User: The target is a Paraburkholderia protein containing an antitoxin Xre/MbcA/ParS-like toxin-binding domain. Where does this 65-residue minibinder sit on it?

Target, possibly one domain of the protein: MTSHRSIDQTGEHTVDPLSAAIAAVMNGTEWVTAQTVGKRHAPEAANPFEVASRWTQDARIFAIELAGQTSYPAYLFDDTGHPIPEVAEILRVFAGYHPFRIASWFESTCSMLHGRRPREVLASDAAAVVAAAKDHVVGPVHG

Starting binder: SNAFDALSPKDQALLPEMITDFFGMYEKGKLSDEKFKAKLRSRLSPEMQKHLDSFIEVLKQIAKN

Backbone model:
């Protein structure tokens, strides 16, 4: 049973946990609408909304949906607006993960990537990011 | 209302890892609020520690979506 007790209307706290969680995952990079995905892929296309939906269904990109808004992180795409091919493999490695978990991983510093975030490495060394994703799901190897 | 900017830079840098760790425990069905908080107790400012219960609740709500 979830308590309804929340920070009351006094305005005493300066931290809204929801806003902080969203910002932690999204504010470090550009997140775009389906329309922007389509326009960057095919600027002259008559229907720029279609391609993002298809790529999501095919597990070539992922999105976060919050408050009825669907957003795609720009780091999934190359300079021609196509999904970086290795993203599909990363999403297969992370099968079943909530999209917010995937995004938070992409924003987290990673020791296998020498302290860089996976999103910072994806364009230059996508294979290294795939390896980091596989290492993440294996976790510490046991005895 | 930029609650993230009100956090210290150290707390800001740790939040993505914290969220990743939360979901790892939650999705395996192994989340314990006390174990999660214990992992973080020494890494977060006292100010952020005051908000951990609310933060965990928000993450649980996101995870159910």
């Amino acid at each position: 049973m979830t308590s309804h007790r929340s920070i009351d209307q006094t305005g005493e706290h300066t931290v809204d946990p929801l806003s902080a969680a969203i910002a932690a995952v999204m504010n470090g990079t550009e997140w775009v609408t389906a329309q922007t995905v389509g326009k960057r892929h095919a600027p002259e296309a008559a229907n720029p909304f279609e391609v993002a939906s298809r790529w999501t269904q095919d597990a070539r990109i992922f999105a976060i949906e919050l408050a009825g808004q669907t957003s795609y992180p720009a780091y999934l795409f190359d300079d021609t607006g196509h999904p970086i091919p290795e993203v599909a493999e990363i999403l297969r490695v992370f099968a079943g993960y909530h999209p917010f978990r995937i995004a938070s991983w992409f924003e987290s510093t990673c020791s296998m990537l020498h302290g860089r975030r996976p999103r910072e490495v994806l364009a230059s060394d996508a294979a290294a990011v795939v390896a980091a994703a596989k290492d993440h799901v294996v976790g510490p190897v046991h005895g | 209302s930029n609650a993230f900017d009100a956090l210290s830079p150290k707390d800001q840098a740790l939040l993505p890892e914290m969220i990743t760790d939360f979901f790892g425990m939650y999705e395996k069905g192994k989340l314990s609020d006390e174990k999660f908080k214990a992992k973080l107790r020494s890494r977060l400012s006292p100010e952020m520690q005051k908000h951990l219960d609310s933060f965990i609740e928000v993450l649980k709500q996101i995870a159910k979506n």

Model: Every structure and binding outcome here is predicted, and none is measured. The site is largely helical, with a mostly nonpolar stretch from target Val15 to Ala24 and a more polar one from His98 to Ser108, including Phe100 and Arg101. The binder covers it with its opening loop and helices 1 and 3. Each mutant edits the template, meaning the best binder so far, and is compared with it.

User: Is the effect of p.Glu27Ile, p.Val58Phe and p.Ala63Gln on affinity positive, negative, or null?

Model: Roughly null, as predicted, so the template stays. The binder sits differently. Its residue 27 trades target His98 and Arg101 for Ala67, which Gln63 also grazes, while residue 58 moves from target Pro17 and Leu18 to Ser19 and Ile22.

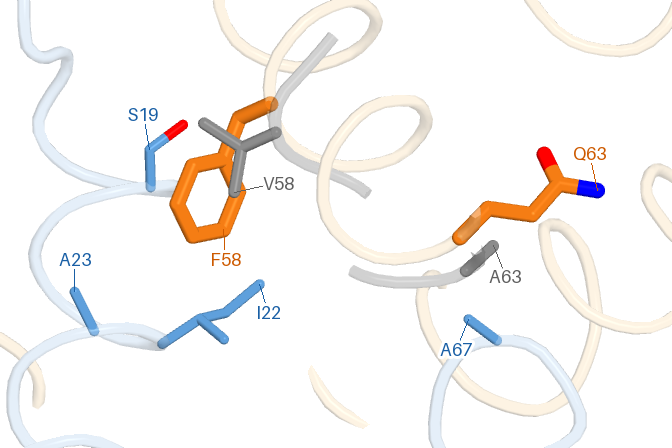
Edits p.Val58Phe and p.Ala63Gln are overlaid on the new pose by target Ser19, Ile22 and Ala67, with old side chains gray, new ones orange and target residues blue. Dashes in these pictures mark polar contacts in a single prediction; the description keeps to bonds found in a majority of the models.

User: Is p.Thr20Gln likely to strengthen binding?

Model: No, it probably weakens it greatly. In helix 1, Thr20 hydrogen-bonds to target Ser104, Ser108 and the Trp105 backbone. Glutamine finds no lasting partner and the binder repositions, suggesting that the longer polar side chain cannot reproduce those close bonds.

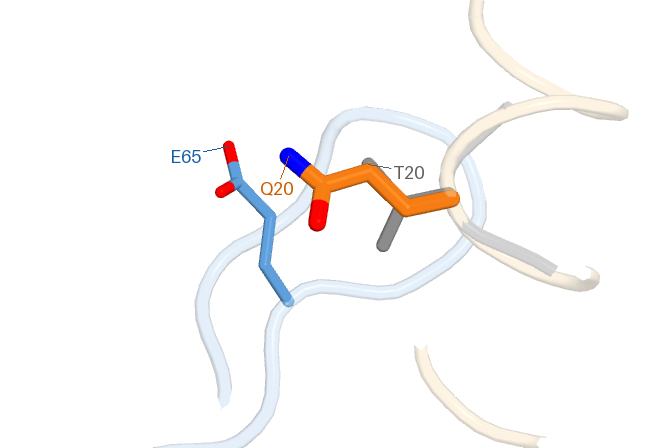
Edit p.Thr20Gln is overlaid on the new pose, with target Glu65.

User: Report the expected binding outcome of p.Phe55Val relative to the template.

Model: Likely much impaired. Phe55, in helix 3, rests against target Pro17 and Ala21. With valine, no reliable binding arrangement emerges, perhaps because it is too small to fill that nonpolar space.

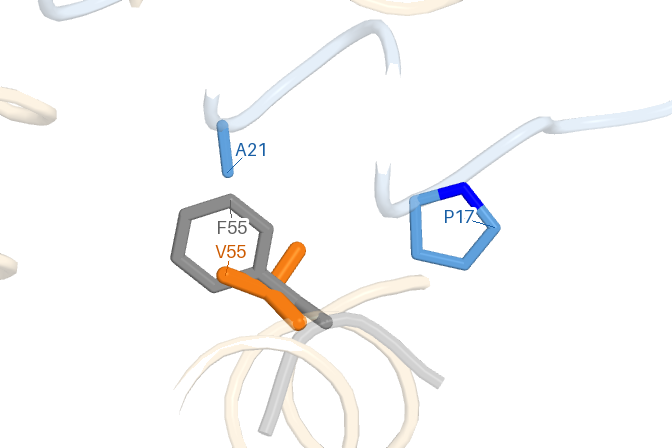
Edit p.Phe55Val appears with target Pro17 and Ala21.

User: Does p.Thr20Phe make this a weaker binder?

Model: Not weaker, just about equivalent in the prediction. The ring lies against target Tyr97, Arg101, Trp105 and His136, and its backbone bonds to Arg101 and Ser104. Binder Pro16 loses target Ala24 and its bond to Ser108. New packing may offset the lost polar bonds, and the template keeps threonine.

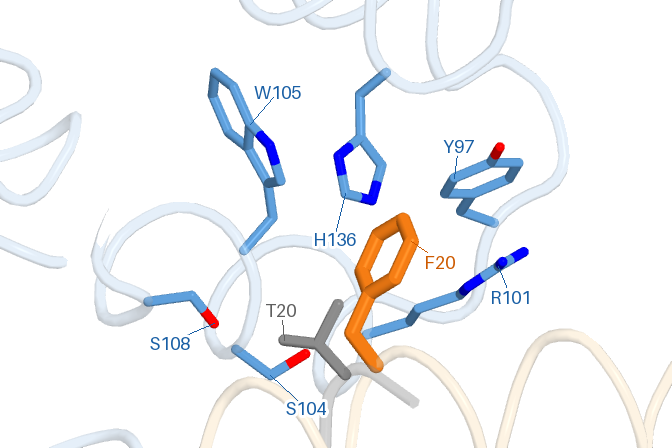
Edit p.Thr20Phe appears among target Tyr97, Arg101, Trp105 and His136.

User: How would you describe the impact of p.Glu27Asp on binding?

Model: Strongly negative, most likely. Glu27, in helix 1, both salt-bridges target Arg101 and hydrogen-bonds to the His98 backbone. Aspartate, one carbon shorter, keeps only the salt bridge. The binder shifts and its Ile62 leaves target Leu18, so reach seems to matter alongside charge.

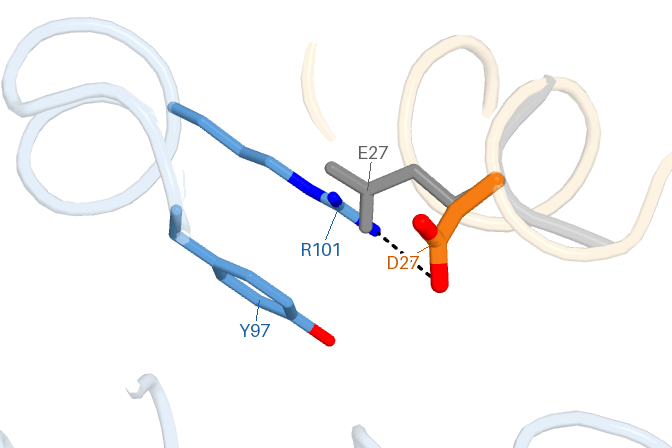
Edit p.Glu27Asp is overlaid on the new pose by target Tyr97 and Arg101.

User: Does p.Ile62Glu improve binding, or is it a liability?

Model: It's a major predicted liability. Ile62, in helix 3, touches target Leu18 and Phe100 and bonds through its backbone to His98. Glutamate retains only Leu18, and the shifted binder's Glu27 also loses His98. A charge probably suits this greasy patch poorly.

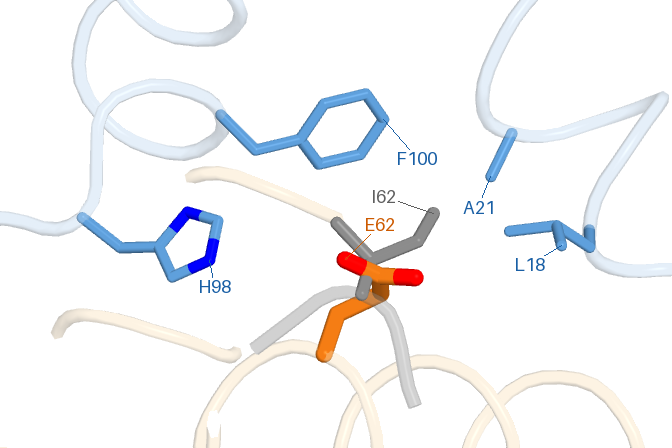
Edit p.Ile62Glu appears with target Leu18, His98 and Phe100.

User: Are p.Phe4Leu, p.Phe23Ile and p.Ile62Val together positive, negative, or null for affinity?

Model: Sharply negative, by prediction, with no dependable placement. In the template, Phe4 covers target Ala20, Ala23 and Ala24, and Phe23 meets target His98, Phe100 and Arg101. All three edits shrink nonpolar side chains at the interface, though none can be blamed individually.

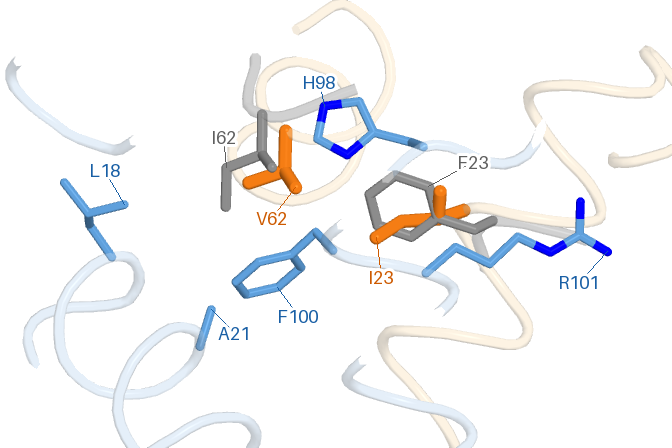
Edits p.Ile62Val and p.Phe23Ile are overlaid on the template's pose by target Leu18, His98 and Phe100.

User: Is p.Glu27Ile alone likely to strengthen binding?

Model: No, it probably weakens it severely, and the docking becomes uncertain. Isoleucine cannot make glutamate's bonds to target His98 and Arg101. The first mutant tolerates this edit, perhaps because its accompanying edits support another pose.

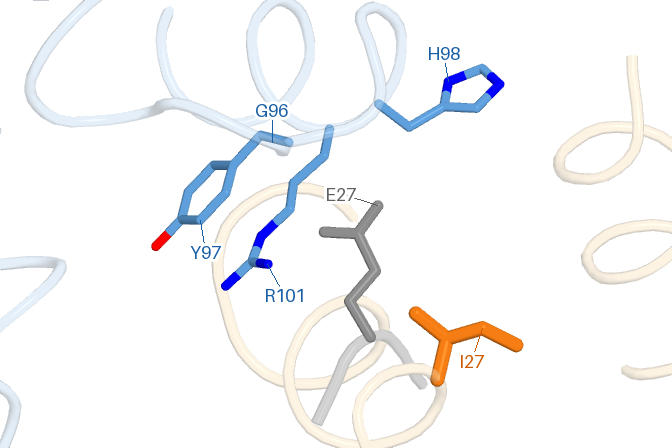
Edit p.Glu27Ile is overlaid on the template's pose by target His98 and Arg101.

User: Report the expected outcome of p.Phe4Tyr, p.Leu7Tyr and p.His51Phe.

Model: Likely impaired relative to the template. In the binder's loop, residue 4 trades target Ala20 for Asn27, and residue 7 moves from target Val15 to Ala20. Binder residue 51 still touches Val15, but Ile62 loses target Leu18. The bulkier loop may disturb packing farther away.

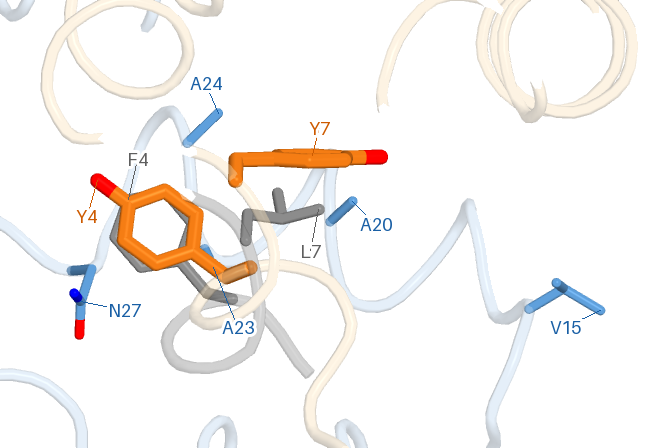
Edits p.Phe4Tyr and p.Leu7Tyr appear with target Val15, Ala20 and Asn27.

User: Would p.Glu17Ile, p.Ile19Val and p.Glu57Arg make this a weaker binder?

Model: Yes, a far weaker one is predicted, without a trustworthy pose. The template's Glu17 backbone bonds to target Ser108, its Ile19 nestles against target Ala21, Phe100 and Ser104, and its Glu57 has no stable partner. Trimming Ile19 could loosen the packing, but that edit is not isolated.

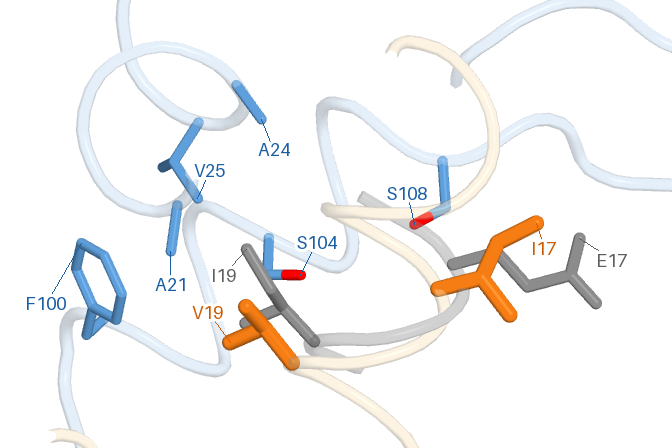
Edits p.Ile19Val and p.Glu17Ile appear with target Ala21, Phe100, Ser104 and Ser108.

User: How would you describe the impact of p.Ala6Ser, p.Phe23Ala and p.Ile62Leu?

Model: Very negative, most likely. The binder lies differently, with residues 6 and 23 making no lasting contact and Leu62 only brushing target Ala67. Removing the ring that meets target His98, Phe100 and Arg101 plausibly contributes.

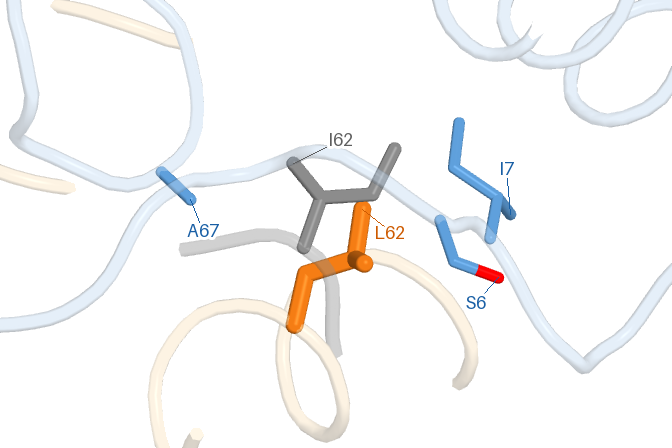
Edit p.Ile62Leu is overlaid on the new pose by target Ser6, Ile7 and Ala67.

User: Do p.Leu15Tyr, p.Leu59Met and p.Ile62Met improve binding, or are they a liability?

Model: They're a liability, as modelled. Tyr15 adds target Ala20 and Ala21, and Met59 settles on target Phe100. However, Met62 loses target Leu18, and binder Pro16 and Thr20 lose hydrogen bonds, which may outweigh the gains.

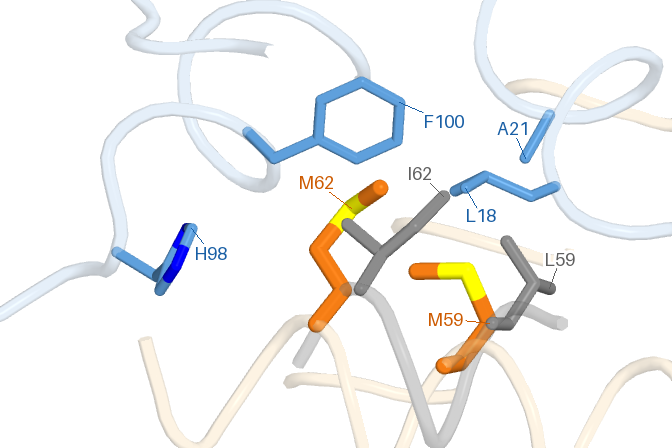
Edits p.Ile62Met and p.Leu59Met appear with target Leu18, His98 and Phe100.

User: Is the effect of p.Pro16Tyr on affinity positive, negative, or null?

Model: Positive, by prediction, and this mutant becomes the template. In helix 1, proline contacts target Ala24, Glu107 and Ser108. Tyrosine keeps the latter two and reaches Val25, so its ring may span the site's two stretches better. The binder shifts, bringing its Ala3 and Leu7 onto target Pro17, while Glu17 loses its bond to target Ser108.

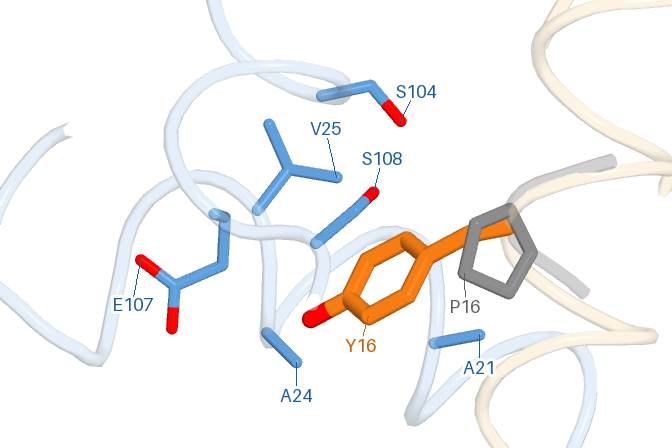
Edit p.Pro16Tyr is overlaid on the new pose by target Val25, Glu107 and Ser108.

User: Are p.Leu7Ile, p.Ile19Lys and p.Ile62Thr likely to strengthen binding?

Model: No, they probably weaken it greatly, leaving no convincing pose. The template's Leu7 touches target Pro17, and both Ile19 and Ile62 lean on target Phe100. Charged or polar replacements presumably fit poorly around that ring.

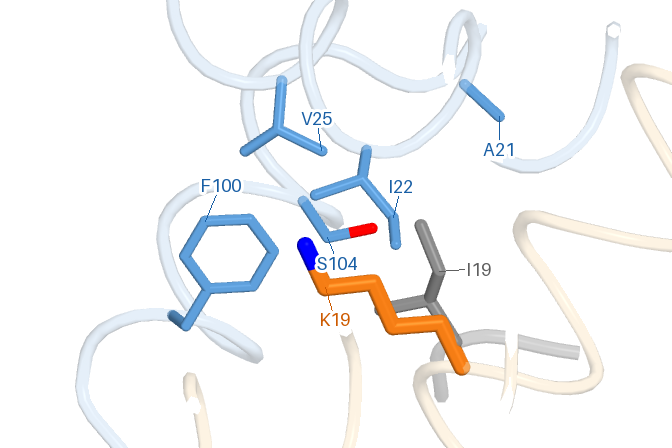
Edit p.Ile19Lys is overlaid on the template's pose by target Ile22, Val25 and Phe100.

User: Report the expected outcome of p.Thr20Asp, p.Asp21Thr and p.Leu59Met.

Model: Likely improved, and all three enter the template. By now Thr20 only skims the target, whereas Asp20 salt-bridges target Arg101 and hydrogen-bonds to His136. Binder residue 59 moves from target Ile22 to Phe100, and residue 21 has no steady contact either way. Charge pairing is a plausible cause, but the edits' contributions cannot be separated.

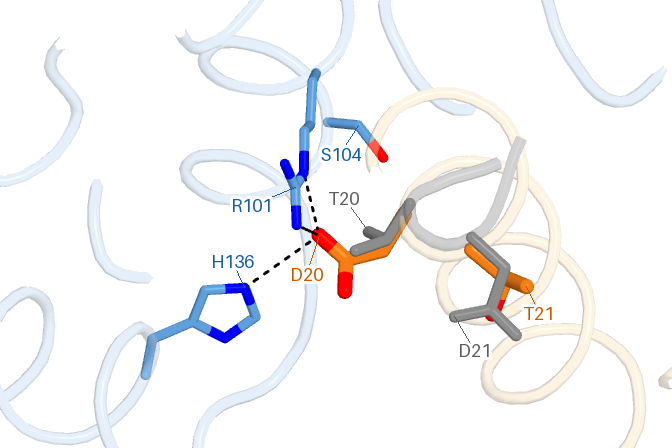
Edits p.Thr20Asp and p.Asp21Thr appear with target Arg101, Ser104 and His136.

User: Does p.Ile56Val make this a weaker binder?

Model: Not weaker, just about equivalent as computed, so isoleucine stays. Neither side chain at this helix 3 position steadily engages the target, which may explain the tolerance.

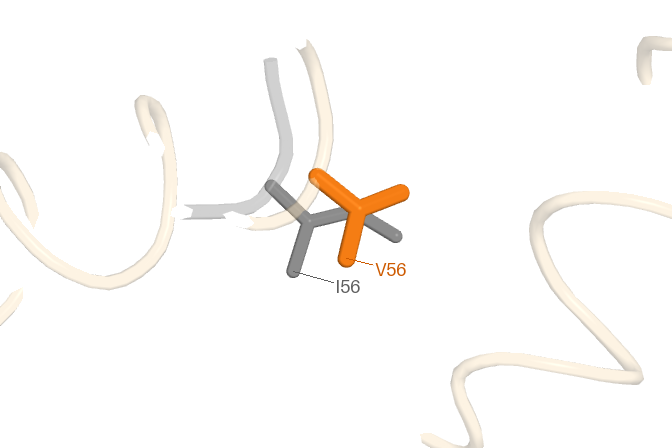
Edit p.Ile56Val appears with no target residue near enough to draw.

User: How would you describe the impact of p.Tyr16Pro, p.Asp20Ser and p.His51Gly?

Model: Heavily negative, most likely. Pro16 still touches target Ala24 but gives up Glu107 and Ser108. Ser20 loses the links to target Arg101 and His136, and Gly51 abandons target Asp16 and Pro17. Glycine might also destabilize helix 3.

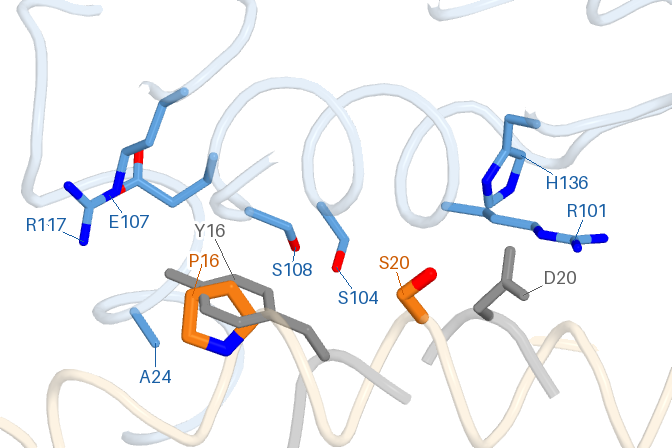
Edits p.Tyr16Pro and p.Asp20Ser appear with target Ala24, Arg101, Glu107 and His136.

User: Does p.Gly24Ser improve binding, or is it a liability?

Model: Neither; it's predicted to be about neutral, and glycine stays. Both residues merely graze target Arg101 from helix 1, so the hydroxyl seems to add little.

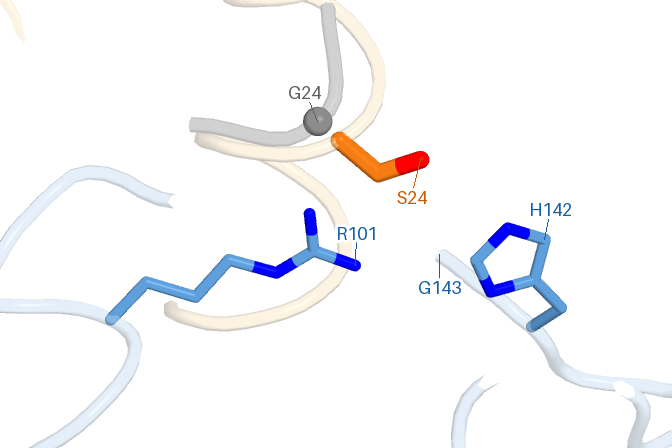
Edit p.Gly24Ser appears with target Arg101, His142 and Gly143.

User: Is the effect of p.Ala6Gln, p.Tyr16Asn and p.Met59Val positive, negative, or null?

Model: Negative, in the prediction. Binder residue 6 remains unengaged. Asn16 hydrogen-bonds to target Ser108 but loses Ala24 and Glu107, and Val59 leaves target Phe100. The smaller side chains probably lack the reach.

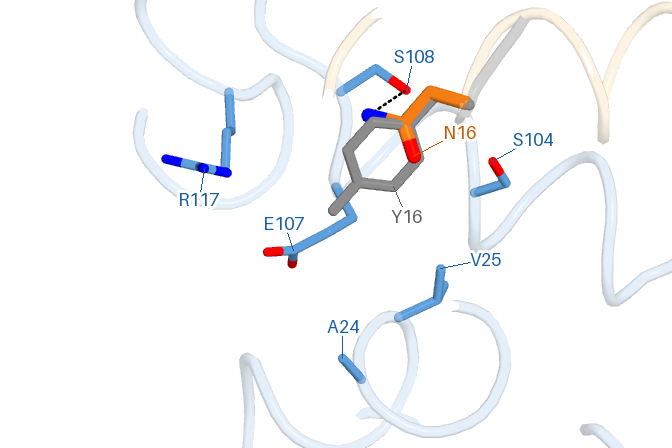
Edit p.Tyr16Asn appears with target Ala24, Glu107 and Ser108.

User: Which design is best overall?

Model: The one carrying p.Pro16Tyr, p.Thr20Asp, p.Asp21Thr and p.Leu59Met. It is predicted to bind far better than the start, with a confidently modelled interface.

Its sequence: SNAFDALSPKDQALLYEMIDTFFGMYEKGKLSDEKFKAKLRSRLSPEMQKHLDSFIEVMKQIAKN

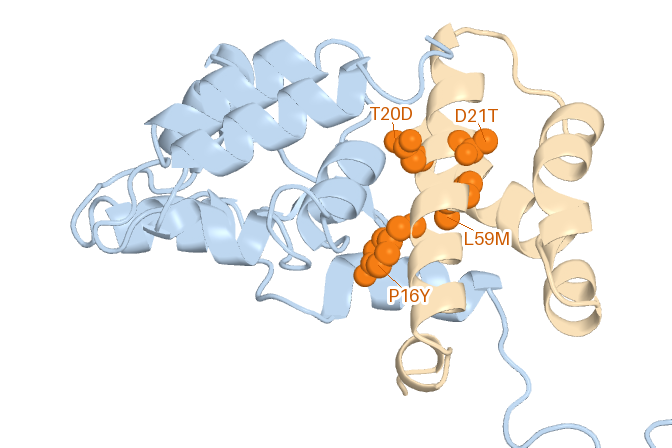
The whole complex shows the target in pale blue and the binder in pale orange, with side chains that differ from the start as orange spheres.

User: What does this target want from a binder?

Model: The predictions favor a nonpolar cluster around target Phe100, made of binder Ile19, Phe23, Met59 and Ile62, with binder Phe4 and Leu15 covering the target's alanine-rich helix. At binder position 16 they favor tyrosine, which in the final design bonds to the target's Ala24 backbone while lying against Glu107 and Ser108.

They also favor acids beside target Arg101: Glu27, long enough to reach the target's His98 backbone too, and Asp20. The support for Asp20 and Met59 comes only from combined edits.

They argue against shortening Glu27 or removing its charge alone, against glutamine at position 20 and valine at 55, and against charge at 62. Combined edits further suggest avoiding charge at binder position 19 and smaller side chains around target Phe100.